# Substitutions in a minibinder against TrmB

The target was the sugar-specific transcriptional regulator TrmB from Halobacteria.

Target sequence: MDEETRAVLEEMPPSAKLVYKTLEYEGPLTQGELATESLLPSRTVRYALTTLTEEGVIEERLHIQDARKRLYSLSSEEHATADSDIAVDEPS

Starting binder sequence: SFVRLLLDTSFEASEDVIREARERGDRRLEERARRFKSKVEAVMRLAERGFVRAVRRSLAALLRELFGGGMERLRWKFVDRLLSQ

Computed backbone of the complex, before any changes:
Amino acid sequence: MDEETRAVLEEMPPSAKLVYKTLEYEGPLTQGELATESLLPSRTVRYALTTLTEEGVIEERLHIQDARKRLYSLSSEEHATADSDIAVDEPS
Amino acid sequence: SFVRLLLDTSFEASEDVIREARERGDRRLEERARRFKSKVEAVMRLAERGFVRAVRRSLAALLRELFGGGMERLRWKFVDRLLSQ
């Protein structure tokens, strides 16, 4: 996580920080997967995702197979290029 | 793993708050942080034995406590350290 993103996150609720970190570690996840991996209640995850998306630190995309589902991922990689130019590695 | 990161961060945050509370003479905060640390240590012992489902269940309960009322200082210390990882 770079310093600019950290500064933005510092102003957010603690649950949003945990959700962001979960995406950093586990890669693109649906809301349900985020609740499972972050160990937060689904409602808390939904609120966190709204905040993170509004601040532009994560992005949402339509799920290829189900338009009712959203995939969430960190947005900082997106600003460089479309996904094709940057190898998407699993978080360490 | 992410579970290990959450456990380690919880432990470190609890130690930070204990130290802070002692320096301030805040006995209620110190007692709360020590109680939380003890719970984290118990989950760490489960993790050392490889009880994966028990670890996830117990850590979920710890995080629910951490993000509930009355845990503000521990919560903020936890997320501050988490973002530094």

Every structure and binding effect here was inferred by computation, and none was measured.

## Trial 1

Predicted binding after Phe2Tyr/Arg56Trp/Arg75Tyr/Leu83Ile was far worse than that of the starting design. Originally, binder Phe2 lay against target Lys21, Thr22 and Tyr25, and binder Leu83 against target Met1, Leu9 and Lys17. The binder's Arg56 hydrogen-bonded to the backbone of target Thr36, while its Arg75 rested on target Pro14. The variant could not be placed reliably, leaving the cause unclear.

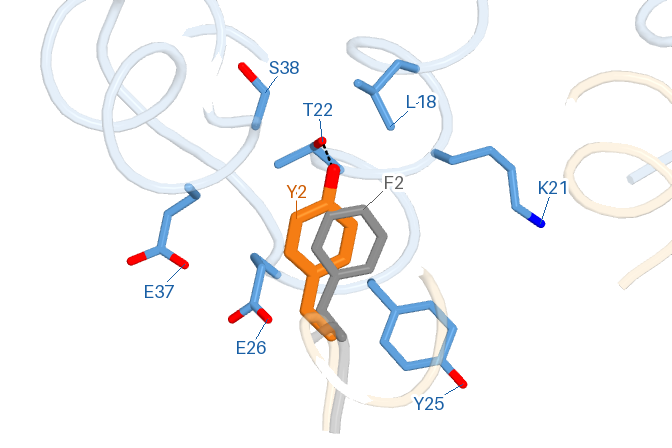
Phe2Tyr, with the old side chain gray, the new one orange, and target residues including Lys21, Thr22 and Tyr25 blue. Only one of the repeated predictions is pictured each time, with dashes for its possible hydrogen bonds; the text counts only contacts that most of the models share.

## Trial 2

The Phe2Leu/Leu83Asp variant was modelled as a far worse binder than the working design, still the starting sequence. The smaller Leu2 reached target Thr22 but lost Lys21 and Tyr25. Binder Asp83 traded leucine's packing for a salt bridge with target Lys17, probably poor compensation for losing nonpolar contact at both sites.

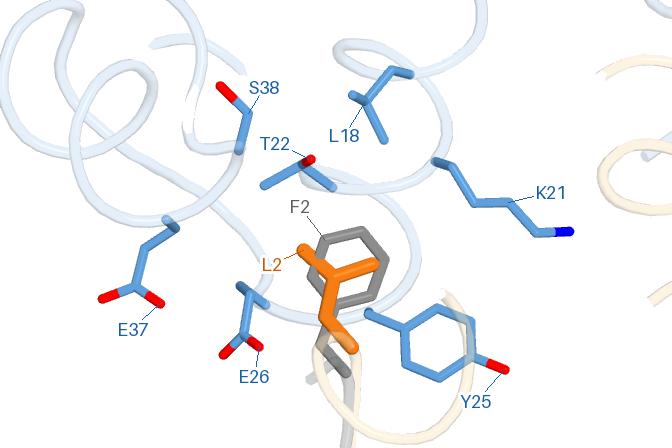
Phe2Leu beside target Lys21, Thr22 and Tyr25.

## Trial 3

Next came Leu6Phe/Arg56Ile/Arg75His/Leu83Ile, and the prediction was sharply reduced binding. Binder Leu6, in helix 1, had only grazed target Leu18 and Leu39. No dependable complex emerged to show what the new side chains did, although positions 56, 75 and 83 had also changed in trial 1.

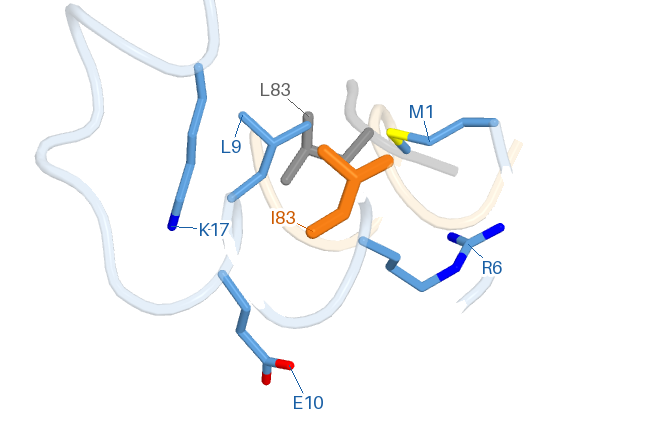
Leu83Ile with target Met1, Leu9 and Lys17.

## Trial 4

With Arg75Val/Val79Leu, computed affinity was neither clearly raised nor lowered, and the pair was not kept. Both helix 4 positions still met target Pro14, and position 79 still met target Lys17, suggesting some tolerance here. The backbone of binder Ser1 gained a hydrogen bond to target Tyr25, while binder Phe67 lost target Ser15.

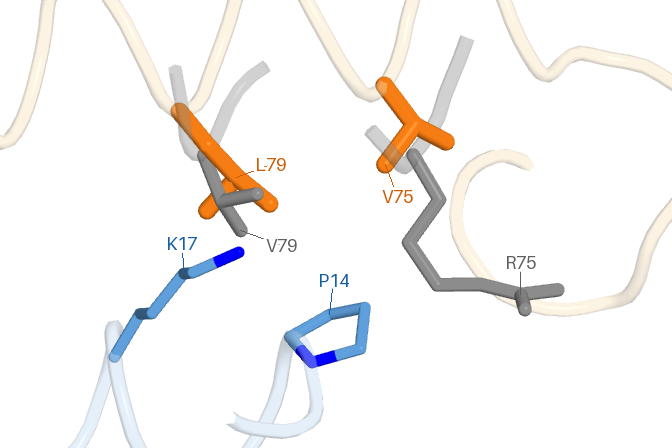
Arg75Val/Val79Leu with target Pro14 and Lys17.

## Trial 5

Binding after Arg56Trp/Phe67Tyr was predicted to fall far below that of the working design. In binder helix 3, Trp56 leaned on target Leu39 but gave up the hydrogen bond to Thr36. Binder Tyr67 kept the ring's contacts with target Pro14, Ser15 and Leu18 and added a hydrogen bond to the Pro14 backbone. Burying a hydroxyl can cost more than such a bond repays, but the contacts alone did not explain so large a drop.

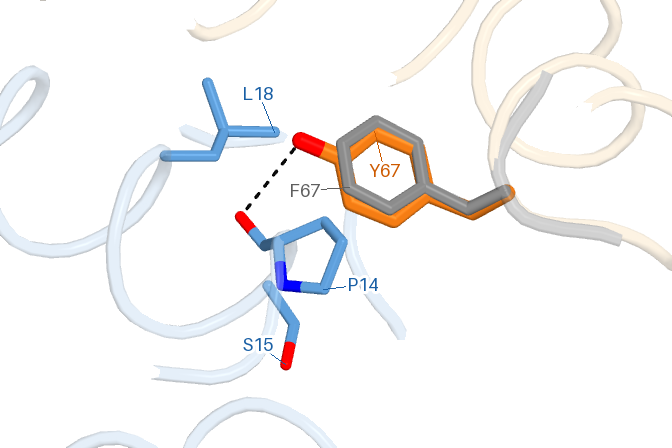
Phe67Tyr with target Pro14, Ser15 and Leu18, the old binder overlaid on the new pose.

## Trial 6

Ser1Glu/Arg56Tyr gave a worse predicted binder than the working design. Glu1, like serine, only brushed target Tyr25. Binder Tyr56 preserved the hydrogen bond to target Thr36 and added contact with Leu39. The visible loss lay elsewhere, between binder Leu83 and target Met1, and may not account for the result.

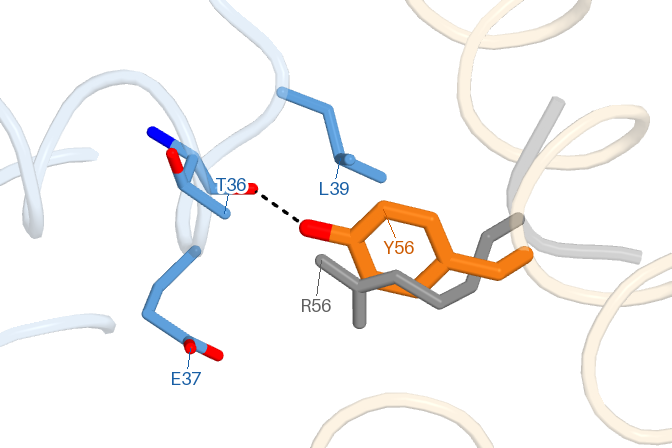
Arg56Tyr near target Thr36, Glu37 and Leu39.

## Trial 7

For Leu5Met/Leu59Phe/Phe67Trp/Val79Gln, the computed verdict was reduced binding. Binder positions 5 and 59 stayed on target Tyr25 and Leu39, respectively. The larger Trp67 extended to target Leu40, and the new Gln79 hydrogen-bonded to target Lys17. Despite further packing gains, binder Leu82 lost its backbone hydrogen bond to target Lys21, and binder Leu83 lost target Met1. The bulkier rings may have shifted the fit.

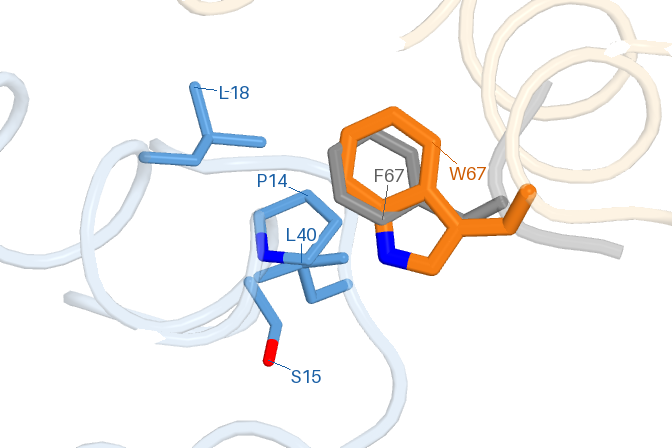
Phe67Trp among target Pro14, Ser15, Leu18 and Leu40.

## Trial 8

Relative to the working design, Phe2His/Leu59Tyr/Trp76Phe/Leu83Gln greatly lowered the expected affinity. Binder Trp76 had scarcely reached target Lys17, but the other three substitutions put polar groups where hydrophobic side chains had met the target. That was a plausible cause, though there was no trustworthy pose to check it against.

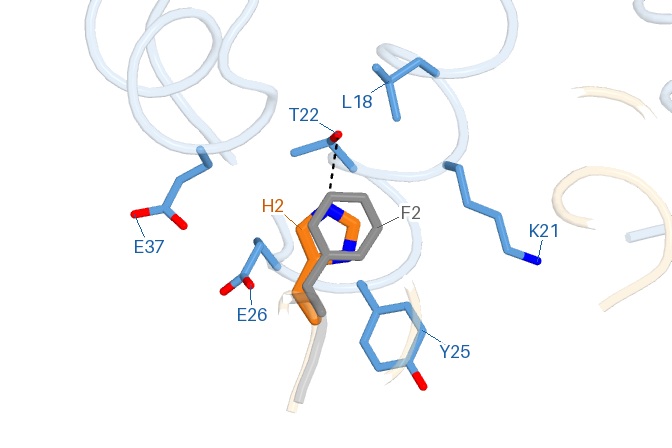
Phe2His near target Lys21, Thr22 and Tyr25.

## Trial 9

Modelled binding after Phe2Tyr/Leu59Pro was much poorer than that of the working design, and the binder found no convincing position on the target. Its Leu59 had sat against target Leu39. Proline lacks the backbone amide hydrogen that a helix uses, so it may have distorted helix 3, although Phe2Tyr could also have contributed.

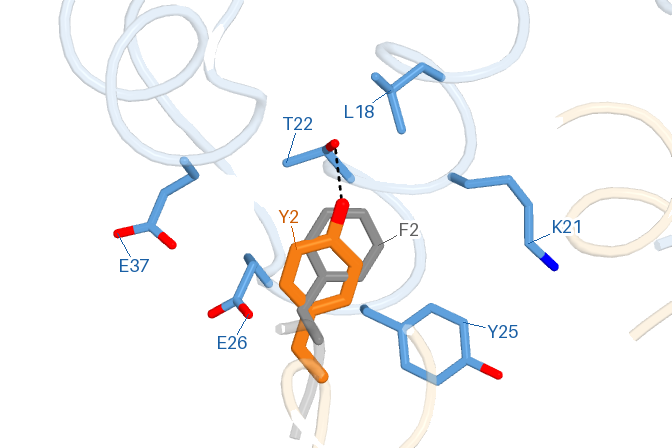
Phe2Tyr alongside target Lys21, Thr22 and Tyr25.

## Trial 10

The Phe2Gln/Leu5Phe variant was predicted to be a far weaker binder than the working design. Both original side chains had contacted target Tyr25, and their replacements could not be located with confidence. A ring at binder position 5 apparently could not stand in for the one removed a helical turn away.

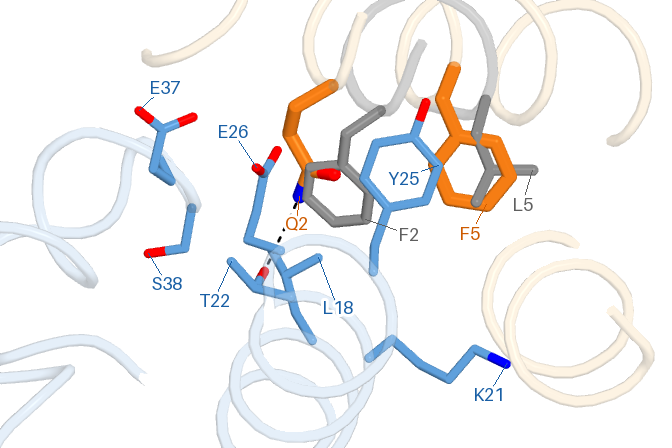
Phe2Gln/Leu5Phe with target Lys21, Thr22 and Tyr25.

## Trial 11

Leu5Phe/Leu83Tyr followed, with little predicted effect on binding, and was not carried forward. Binder Phe5 held target Tyr25 and added Lys21, while binder Phe2 gained target Glu37. The new Tyr83 kept target Met1 and Lys17, exchanged Leu9 for Lys21, and hydrogen-bonded to the Lys17 backbone. Tolerance of Leu5Phe here pointed to Phe2Gln as the likelier problem in trial 10.

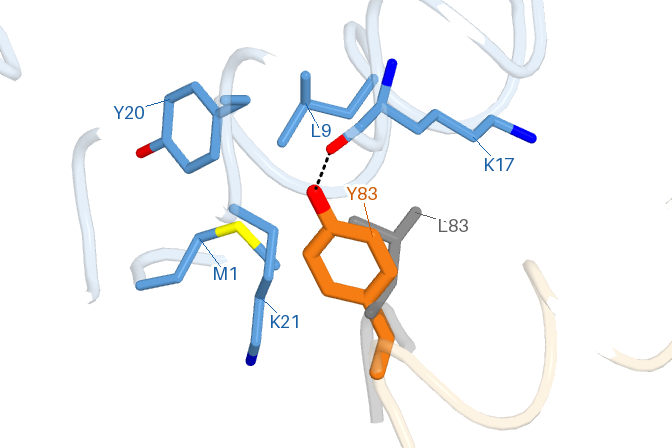
Leu83Tyr among target Met1, Leu9, Lys17, Tyr20 and Lys21.

## Trial 12

Val79Thr/Asp80Met raised the computed affinity, and this variant became the working design. Binder Asp80 had placed a negative charge near target Glu10, whereas the neutral Met80 packed against that residue. Binder Thr79 kept valine's contacts with target Pro14 and Lys17. Nearby, binder Leu83 gained target Glu10, although binder Leu82 lost its hydrogen bond to target Lys21. Relief of charge repulsion seemed the best explanation, but neither substitution was tested alone.

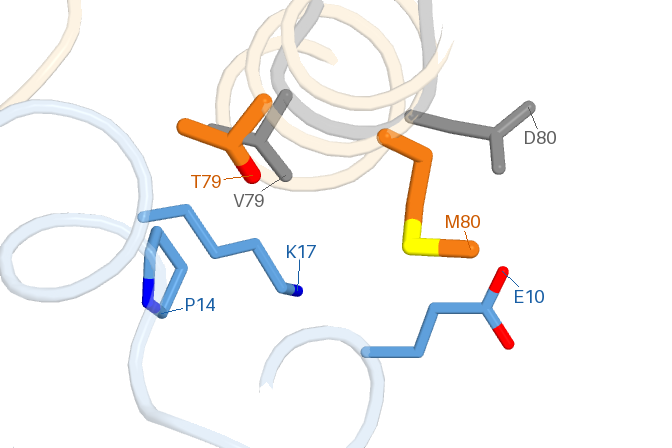
Val79Thr/Asp80Met with target Glu10, Pro14 and Lys17.

## Trial 13

After Phe2Arg/Arg75Leu/Leu83Phe/Gln85Asp, predicted binding was far worse than that of the new working design, with no reliable arrangement of the complex. Arginine brought a positive charge to where binder Phe2 had met target Lys21, a possible source of repulsion. Binder Leu83 also had much to lose, by now spanning target Met1, Leu9, Glu10, Lys17 and Lys21, whereas binder Gln85 had been peripheral.

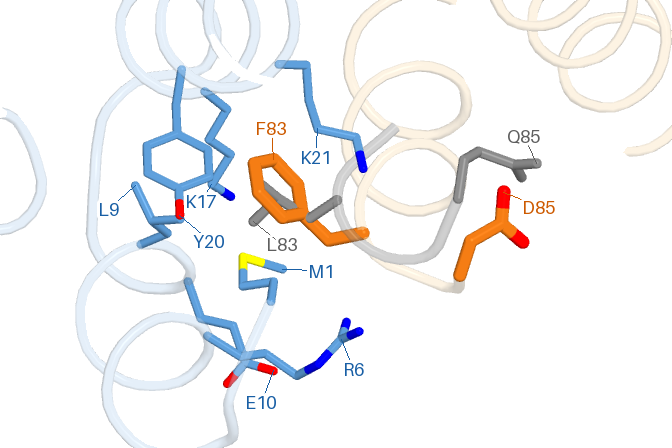
Leu83Phe/Gln85Asp near target Met1, Leu9, Glu10, Lys17 and Lys21.

## Trial 14

Met80His/Leu82Ala made a poorer modelled binder than the working design. His80 hardly reached target Glu10. Binder Ala82 recovered the backbone hydrogen bond to target Lys21 but lost leucine's packing against Leu18 and Lys21. Binder Leu83 also slipped off target Glu10 and Lys21. Thinner packing along helix 4 probably outweighed the gains, which included binder Phe2 meeting target Glu37.

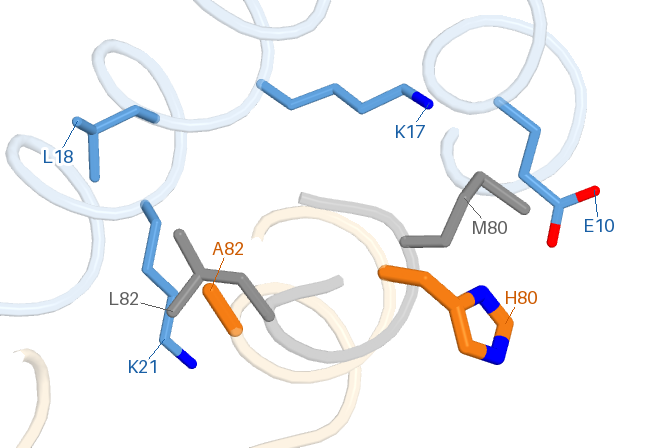
Met80His/Leu82Ala with target Glu10, Lys17, Leu18 and Lys21.

## Trial 15

The prediction for Leu6Gly/Ala60Leu was a large reduction in binding. Gly6 lost leucine's faint contact with target Leu18 and Leu39, while binder Leu60 met target Leu39 as alanine had. These small changes did not explain the result. Glycine may have destabilized helix 1, or the larger residue at position 60 may have crowded the interface.

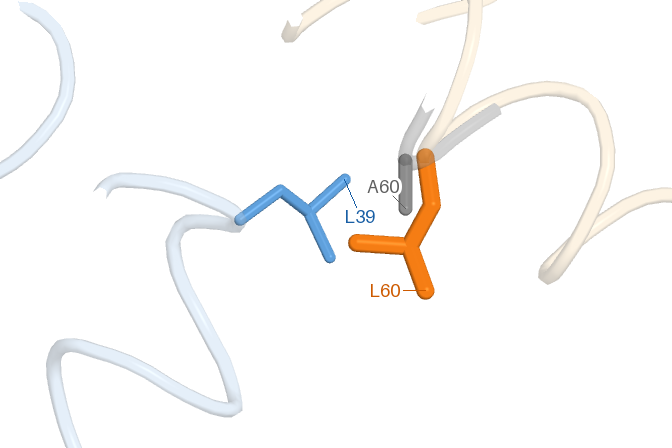
Ala60Leu beside target Leu39.

## Trial 16

With Arg56Leu/Leu63Met, expected affinity rose, and both substitutions entered the working design. Binder Arg56 had by then only skimmed target Thr36, Glu37 and Leu39, so little was lost when Leu56 made no lasting contact. Binder Met63 stayed on target Leu39, while binder Ala60 lost that contact. Flexible methionine may have fitted better there, but the contacts gave no clear reason.

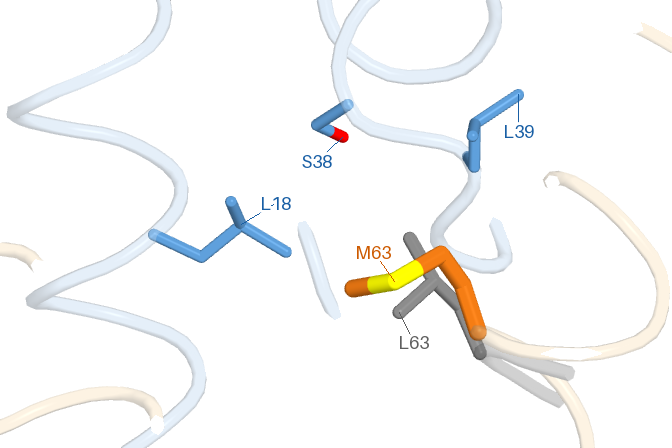
Leu63Met with target Leu18, Ser38 and Leu39.

## Trial 17

Predicted binding after Leu56Arg/Ser58Gly/Trp76Asp/Ser84Glu was better than that of the working design, which this variant replaced. The restored Arg56 brushed target Thr36 and Glu37, and binder position 58 remained off the interface. Binder Asp76 gave up most of tryptophan's contact with target Pro14, while binder Glu84, like serine, only grazed target Arg6. Binder Phe2 gained target Glu26. The added acids might have complemented target Arg6 and Lys17 at a distance, although no salt bridge appeared.

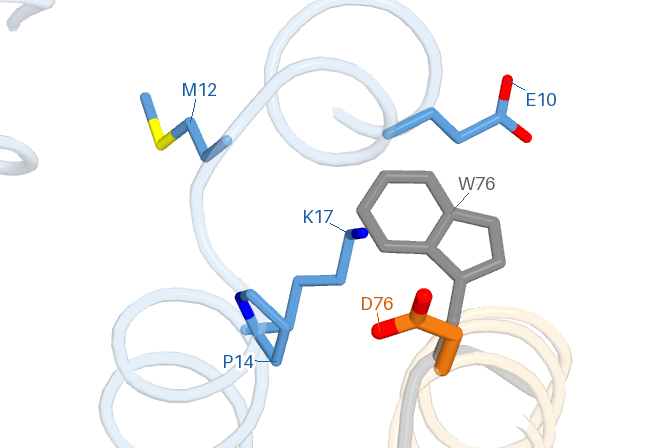
Trp76Asp near target Glu10, Met12, Pro14 and Lys17.

## Trial 18

The Phe2Tyr/Leu59Ile/Thr79Val/Glu84Arg variant was computed to be a far worse binder than the working design. Tyr2 kept the ring's contacts and added hydrogen bonding to target Thr22, binder Val79 packed as threonine had, and binder Arg56 gained a salt bridge with target Glu37. However, the beta-branched Ile59 nearly lost target Leu39, and the new Arg84 no longer touched target Arg6. Poorer packing, like charges or the cost of burying a hydroxyl could each have outweighed the new polar bonds.

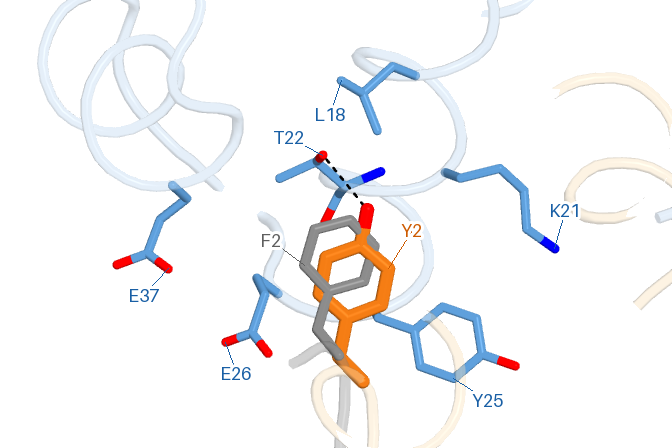
Phe2Tyr with target Lys21, Thr22, Tyr25 and Glu26.

## Trial 19

For Glu31Arg/Gly68Glu/Met80Asp/Leu83Met, the prediction was weaker binding, so the working design stood. Binder position 31 stayed off the interface, and binder Glu68 just reached target Pro41. Both Asp80 and Met83 in the binder lost contact with target Glu10, and its Thr79 lost target Lys17. This fitted the idea that aspartate at position 80 was unfavorable, without isolating it.

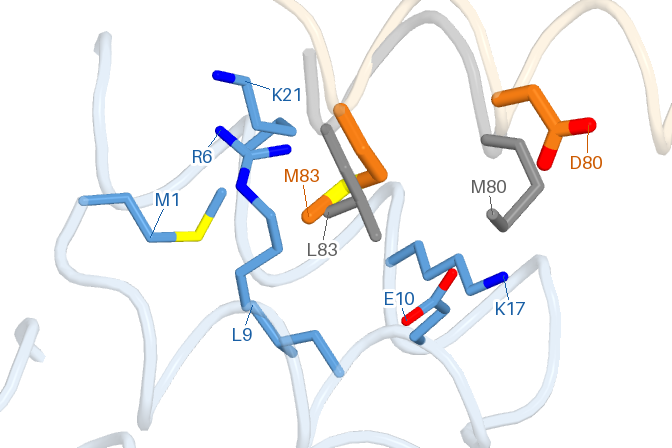
Met80Asp/Leu83Met with target Met1, Arg6, Leu9, Glu10, Lys17 and Lys21.

## The best design and what the predictions favored

The best design came from trial 17 and was predicted to bind far better than the start, in a confidently modelled complex. It carried Ser58Gly/Leu63Met/Trp76Asp/Val79Thr/Asp80Met/Ser84Glu, with position 56 back at arginine.

Final binder sequence: SFVRLLLDTSFEASEDVIREARERGDRRLEERARRFKSKVEAVMRLAERGFVRAVRRGLAALMRELFGGGMERLRDKFTMRLLEQ

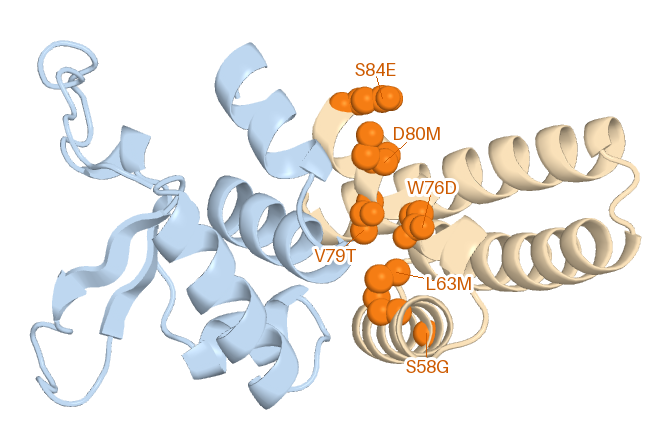
The final complex, with the target pale blue, the binder pale orange, and side chains that differ from the start as orange spheres.

The predictions favored a largely nonpolar binder face across helices 1, 3 and 4, though substitutions always came in groups, so each preference remained an inference. In helix 1, the strongest pattern was to keep Phe2 against target Lys21, Thr22, Tyr25 and Glu26. Every variant that replaced it, even with tyrosine, fared far worse. Binder position 5 accepted leucine or phenylalanine on target Tyr25, and binder Leu6 was best left alone.

In helix 3, the favored set was Leu59 and Met63 on target Leu39, with binder Phe67 over target Pro14, Ser15, Leu18 and Leu40. Aromatics at binder positions 56 or 59, proline or isoleucine at 59, and larger rings at 67 appeared only in losing variants.

In helix 4, positions 75 and 79 allowed some variety around target Pro14, ending as arginine and threonine. The models preferred neutral Met80 to an acid beside target Glu10, leucine at 82 against target Leu18 and Lys21, and leucine at 83 across target Met1, Leu9, Glu10, Lys17 and Lys21, where tyrosine was also tolerated. Overall, they favored preserving this packing and avoiding nearby like charges over trading packing for an extra hydrogen bond or salt bridge.